Engineer: The target is a response regulator transcription factor from the Terrabacteria group, possibly just one domain of it: MTVESPVVTEPHIRLLIVDDHPAVRKGLTSLLNNEPDMEVIAAVGSGEEAVAAARTTTPDVVLMDVSMPGMGGIEATRQLASAHPGLRVVMLTSFGGHKRLHTALENGAVGYLVKDATPQEILRTLRYVARF

The starting design is a 79-residue minibinder: PEKLSTEELVQKAKDLVKEIEEKEDIPGLKEEMDKILEYQVKNGRSLVPGAIMLPPFAAKNEELLAKVDELIEAAFASQ

The predicted pose of the binder on its target:
């Protein structure tokens, strides 16, 4: 789904959301699609679906849940980073836990957010990541 | 923003992470960030991702968040 803003003065950030909780996908989609410089191009429920979606879409940034059944967020990040060198992955965690930062970075993540971050914190991080 | 050498950026990051750990009481943050910085330097990688990972740990303290912003901008300017 493509959204075209009638007044475009900033770069367009194309986002892929990956989280196995439908409420998280829906909330993030609403927040991010409300911004003139952002577009959620897909929202999927698994690491496997994320890898598949990246082959058929052109995201700039992925919001990747750490804890998912199956492949999981860390392995999905590794595969995405390997297959798509310009793709930027931001990890999502349920609560502020710094103990997985090094692992996330080693597997290709470039950003980190908690799921209950304020809208301002989410947008701030995504805009920095998009510049990278 | 001022362009800094890799060594200057690493030191600036280490000092800020120590301050965040102490003021926000996040035991182990410095240990994790030292691993990140070592990895980035050893592999010739940009320091920007490490800096971008810091806002969640400074979000409740405007002064610290401003310093994190400064580090992020310095890392961008220096890559």
């Amino acid at each position: 789904m493509t959204v075209e803003s009638p007044v475009v003065t900033e770069p367009h950030i194309r986002l892929l959301i990956v989280d196995d909780h439908p409420a998280v996908r829906k909330g993030l989609t609403s927040l991010l699609n409300n911004e003139p410089d952002m577009e959620v191009i897909a929202a999927v429920g698994s690491g496997e679906e994320a890898v598949a979606a990246a082959r058929t879409t052109t995201p700039d940034v992925v919001l990747m849940d750490v804890s998912m059944p199956g492949m999981g967020g860390i392995e999905a990040t590794r595969q995405l980073a390997s297959a798509h060198p310009g793709l930027r992955v931001v990890m999502l965690t349920s609560f502020g836990g710094h103990k997985r930062l090094h692992t996330a970075l080693e597997n290709g993540a470039v950003g980190y957010l908690v799921k209950d971050a304020t809208p301002q914190e989410i947008l701030r991080t995504l805009r920095y990541v998009a510049r990278f | 923003p001022e362009k800094l050498s890799t060594e200057e950026l690493v030191q600036k990051a280490k000092d800020l992470v120590k301050e965040i750990e102490e003021k926000e009481d996040i035991p182990g943050l410095k240990e994790e960030m030292d691993k990140i910085l070592e990895y980035q330097v050893k592999n010739g990688r940009s320091l920007v991702p490490g800096a971008i990972m810091l806002p969640p740990f400074a979000a409740k303290n405007e002064e610290l968040l401003a310093k994190v912003d400064e580090l992020i901008e310095a890392a961008f300017a220096s890559q």

Where do they meet?

Analyst: The site is a largely hydrophobic patch around target L101, L105, V110, Y112, Y128 and F132, bordered by polar and charged residues. Binder helix 2 lies along target H98 to E106, helix 3 covers the middle, and helix 4 meets R124, Y128, R131 and F132. All structures and binding effects here are computed estimates that only experiments could confirm. Each change is made on the template, meaning the best design so far.

Engineer: If we introduce L29V, should we expect the binder to improve?

Analyst: No, expect a large decline. Binder L29, in helix 2, rests against target H98 and hydrogen-bonds to it through the backbone. Valine keeps no steady contact, and the pose shifts, costing contacts with target V110, V129 and F132. Its shorter, beta-branched side chain probably fits this helix poorly. Leucine stays.

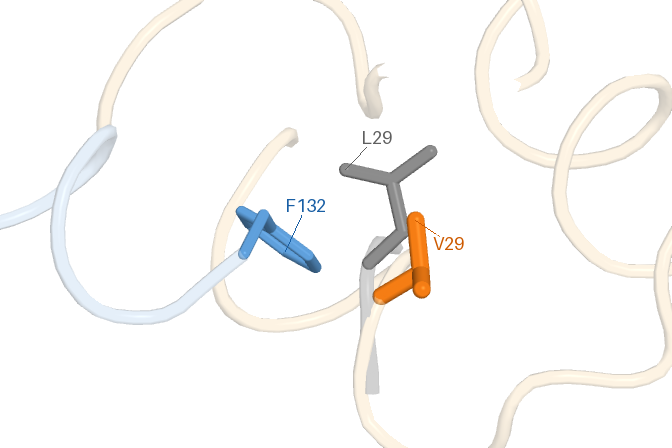
L29V with target F132, the old binder overlaid on the new pose; close-ups show the old side chain gray, the new one orange and target residues blue. These views use one predicted model apiece and draw its polar contacts as dashes; the text goes by what most predictions agree on, which may be fewer bonds.

Engineer: What's the verdict on I36L?

Analyst: Neutral, with predicted binding about the same. In helix 2, isoleucine touches target L101, H102 and L105. Leucine keeps both leucine contacts and loses H102, while binder P49 picks up L105. An aliphatic side chain of similar size seems to be enough. The template keeps I36.

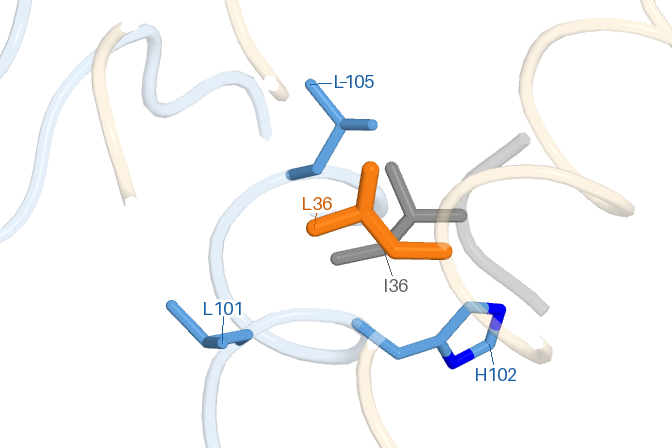
I36L with target L101, H102 and L105.

Engineer: Does P49V hurt binding?

Analyst: Yes, it is predicted to. Binder P49, in helix 3, sits against target V110 and F132. Valine keeps those and adds L105, but binder M53 loses target A109. Proline's compact ring may set the local geometry in a way that an extra contact cannot replace, so it stays.

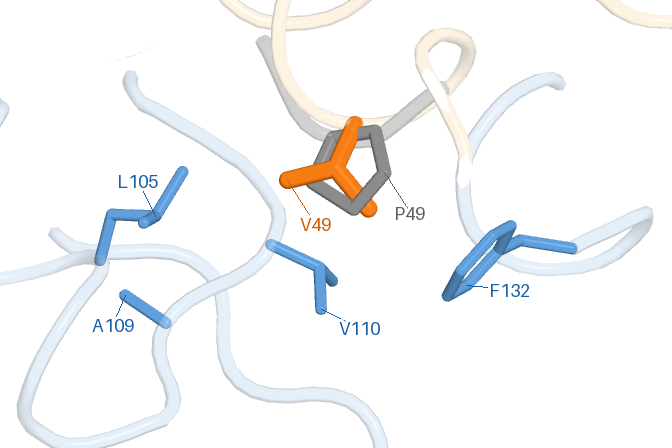
P49V with target L105, A109, V110 and F132.

Engineer: Should we expect an improvement from F57S?

Analyst: No, expect a steep decline. The phenylalanine in helix 3 nestles among target H98, L101 and Y112. With serine, the model cannot place the binder confidently. A small polar group presumably leaves that space unfilled, and the change is dropped.

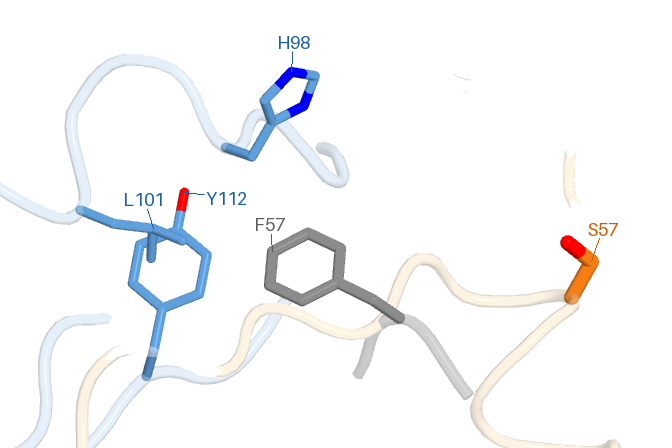
F57S overlaid on the earlier pose, with target H98, L101 and Y112.

Engineer: What's the verdict on Y39A?

Analyst: Unfavourable, with much weaker predicted binding. The tyrosine in helix 2 lies across target L105 and E106, where a ring with a polar tip suits the boundary between hydrophobic and charged surface. Alanine yields no reliable pose, probably because that cover is gone. Y39 remains.

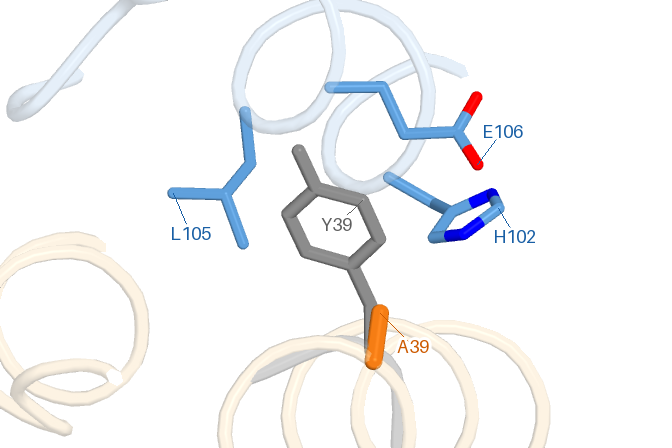
Y39A overlaid on the earlier pose, with target H102, L105 and E106.

Engineer: Does I52V hurt binding?

Analyst: Yes, badly, according to the prediction. From helix 3, isoleucine reaches target Y128 and V129. Valine only grazes V110 and G111, and contacts with target H98, A109 and F132 disappear elsewhere. Even one carbon less appears to unsettle the fit, so we keep I52.

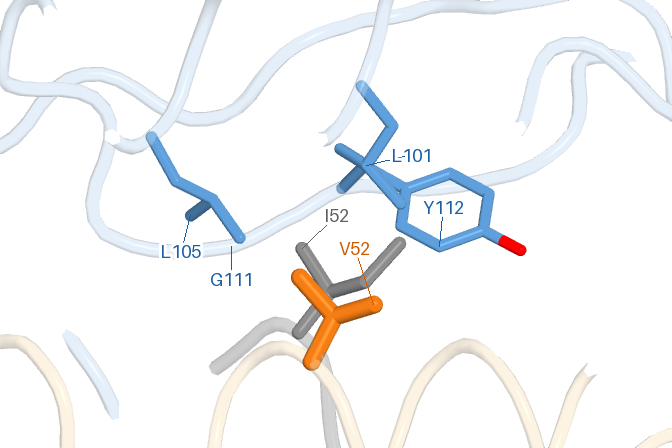
I52V with target L101, L105, G111 and Y112, the old binder overlaid on the new pose.

Engineer: If we introduce P49L, should the binder improve?

Analyst: No, expect a large decline. Like valine, leucine adds target L105 to proline's contacts with V110 and F132. However, binder Q40 loses L105, S46 loses F132 and M53 loses Y112. The bulkier residue may displace its neighbours, and the template keeps proline.

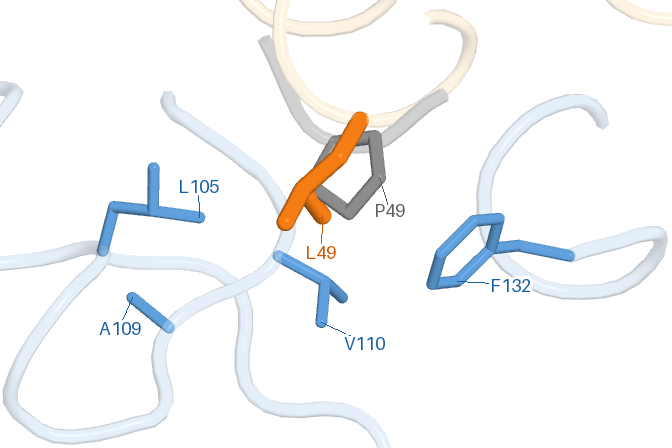
P49L with target L105, A109, V110 and F132.

Engineer: What's the verdict on F76H?

Analyst: Strongly unfavourable for predicted binding. In helix 4, phenylalanine packs against target Y128, R131 and F132, whereas histidine holds only F132. Binder I52 and I72 gain contact with F132 as S46 and P49 lose it, and L29 loses target H98. A smaller, more polar ring seems a poor match for this aromatic corner. F76 stays.

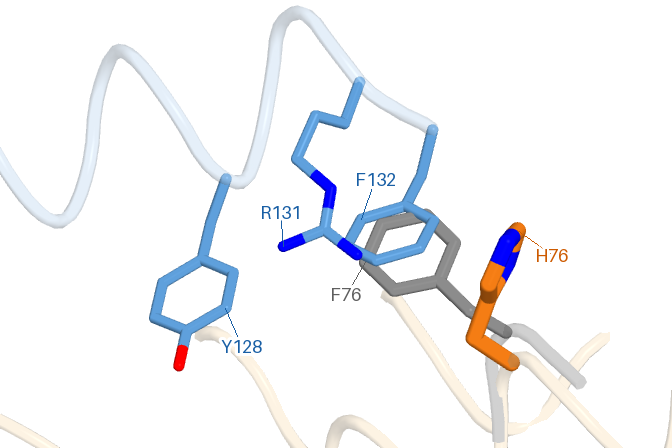
F76H with target Y128, R131 and F132.

Engineer: Does E32H hurt binding?

Analyst: Yes, the predicted loss is large. The glutamate in helix 2 touches target H98 and K99 and hydrogen-bonds to the H102 backbone. Histidine merely rests on H102, while binder L29 loses H98 and A59 loses target E121. The carboxylate's hydrogen bonding probably anchors this edge, so E32 is retained.

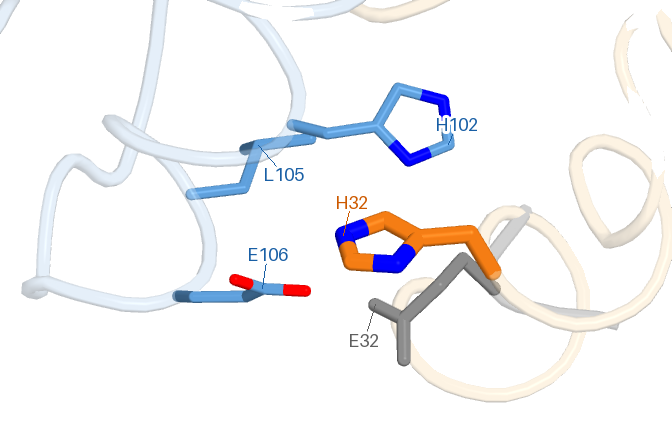
E32H with target H102, L105 and E106, the old binder overlaid on the new pose.

Engineer: Would we expect Q40M to improve the binder?

Analyst: No, expect a sharp decline. Glutamine in helix 2 touches target L105, and methionine leaves the binder without a dependable pose. Methionine would ordinarily suit a leucine neighbour, so the contacts don't explain this. We keep Q40.

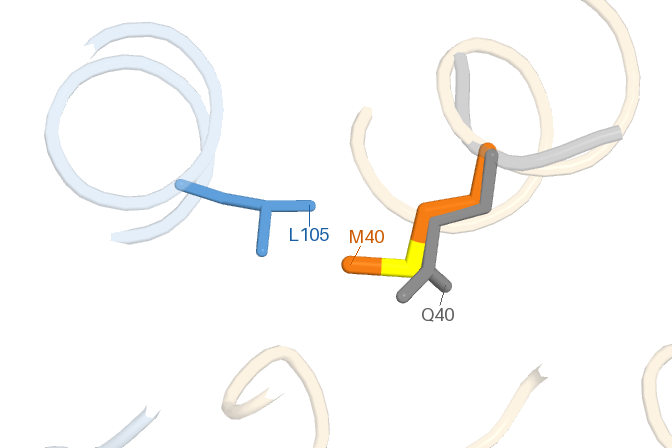
Q40M overlaid on the earlier pose, with target L105.

Engineer: What's the verdict on D25G?

Analyst: Favourable: predicted binding improves, and this design becomes the template. Neither aspartate nor glycine makes steady target contact from this loop, so the cause is uncertain. Glycine's backbone freedom might help neighbouring binder I26 and P27 settle against target H98.

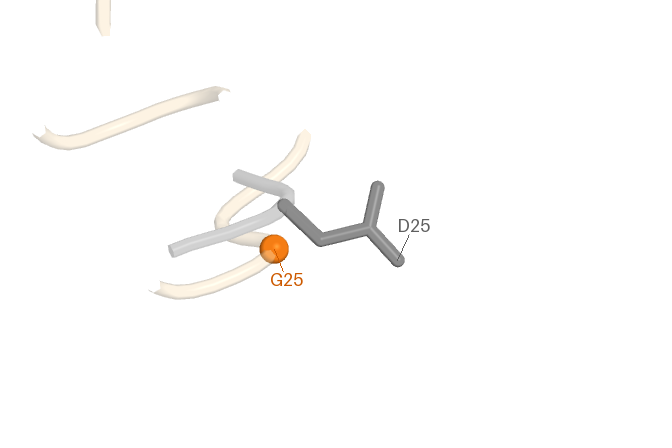
D25G, with no target residue close enough to be drawn.

Engineer: Does P56N hurt binding?

Analyst: Yes, severely in the model. Binder P56, in helix 3, lies against target Y112, and proline rings often pair well with aromatic faces. With asparagine, no convincing pose emerges. Losing that nonpolar contact, proline's backbone constraint, or both could be responsible. The change is discarded.

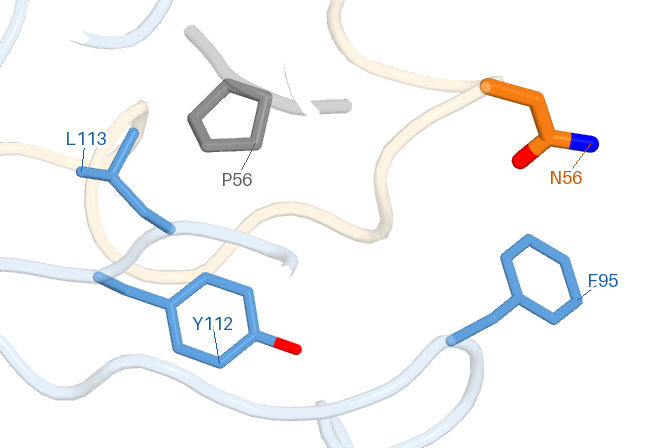
P56N overlaid on the earlier pose, with target F95, Y112 and L113.

Engineer: If we introduce E32S, should we expect an improvement?

Analyst: No, expect a large decline. In the current template, binder E32 touches target K99 and H102 and hydrogen-bonds to the L101 and H102 backbone, as well as to H102's side chain. Serine just brushes H98 and K99. Together with the histidine result, this suggests that both reach and a carboxylate matter. Glutamate stays.

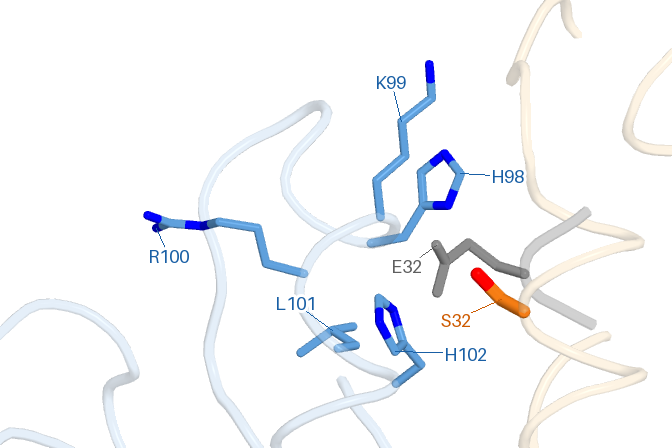
E32S with target H98, K99, R100, L101 and H102.

Engineer: What's the verdict on P49K?

Analyst: Unfavourable, with far weaker predicted binding. Lysine keeps proline's contacts with target V110 and F132, but binder P56 loses target Y112. Valine, leucine and lysine each cost a contact elsewhere, which points to proline's shape or rigidity as the common factor. P49 remains.

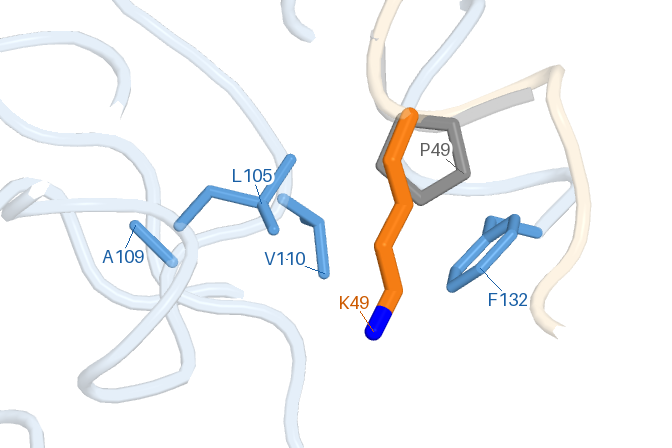
P49K with target L105, A109, V110 and F132.

Engineer: Does I72W hurt binding?

Analyst: Yes, it is predicted to hurt a great deal. Isoleucine in helix 4 leans on target Y128, and the tryptophan design cannot be placed with confidence. The indole is probably too large for a spot that binder I52 and F76 also approach. We keep I72.

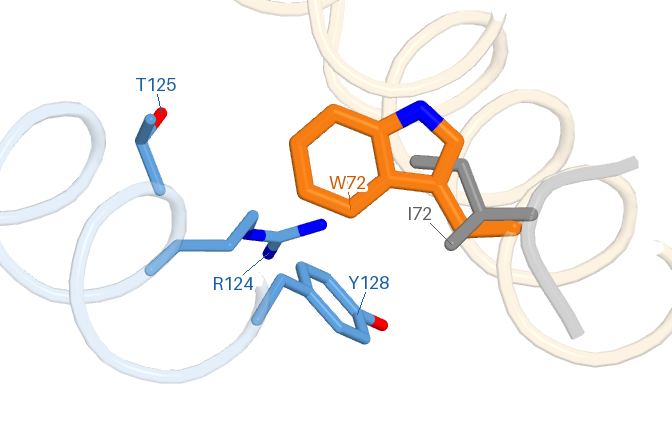
I72W with target R124, T125 and Y128.

Engineer: If we introduce P55L, should the binder improve?

Analyst: Yes, improvement is expected, and the change is carried forward. In the template, this helix 3 proline touches only target R124. Leucine keeps that contact and extends to T125 and Y128. It likely fills spare room along the target helix with nonpolar surface.

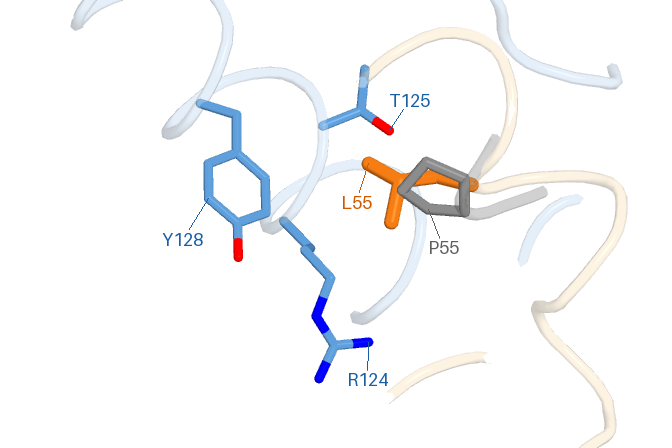
P55L with target R124, T125 and Y128.

Engineer: Which design is best overall?

Analyst: The one combining D25G and P55L, which has a confidently modelled interface and is predicted to bind far better than the start: PEKLSTEELVQKAKDLVKEIEEKEGIPGLKEEMDKILEYQVKNGRSLVPGAIMLLPFAAKNEELLAKVDELIEAAFASQ

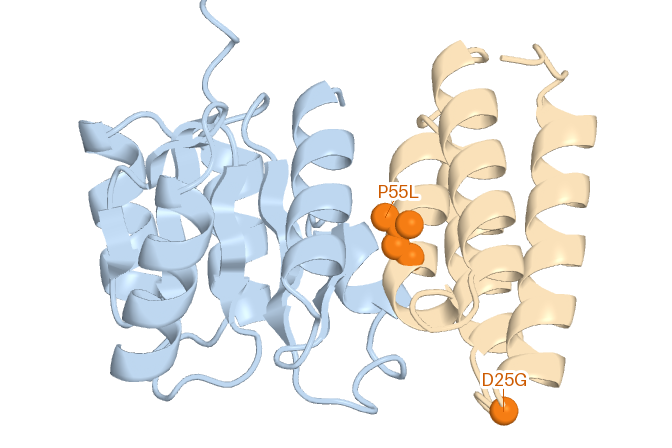
The whole final complex, with the target pale blue, the binder pale orange and the side chains that differ from the start as orange spheres.

Engineer: So what does this target want from a binder?

Analyst: The predictions favor closely fitted hydrophobic side chains. On the binder, that means aromatic F57 against target L101 and Y112, Y39 over L105, and F76 beside Y128 and F132. Aliphatic I52, L55 and I72 gather around target Y128, while position 36 accepts isoleucine or leucine. Proline is preferred at 49 and 56 but leucine at 55, so each proline needs judging in its own setting.

At the edges, they favor binder E32 for hydrogen bonds to target L101 and H102, along with glycine at 25, leucine at 29 and glutamine at 40. Binder M53 spans the central patch, and D69 and E73 form salt bridges with target R124 and R131, though these positions are untested.

The predictions argue against shrinking the side chains at 29, 39, 52 and 57, putting the tested polar substitutes at 49, 56 and 76, replacing E32, or forcing tryptophan into 72. They favor added contact only where the surrounding fit survives.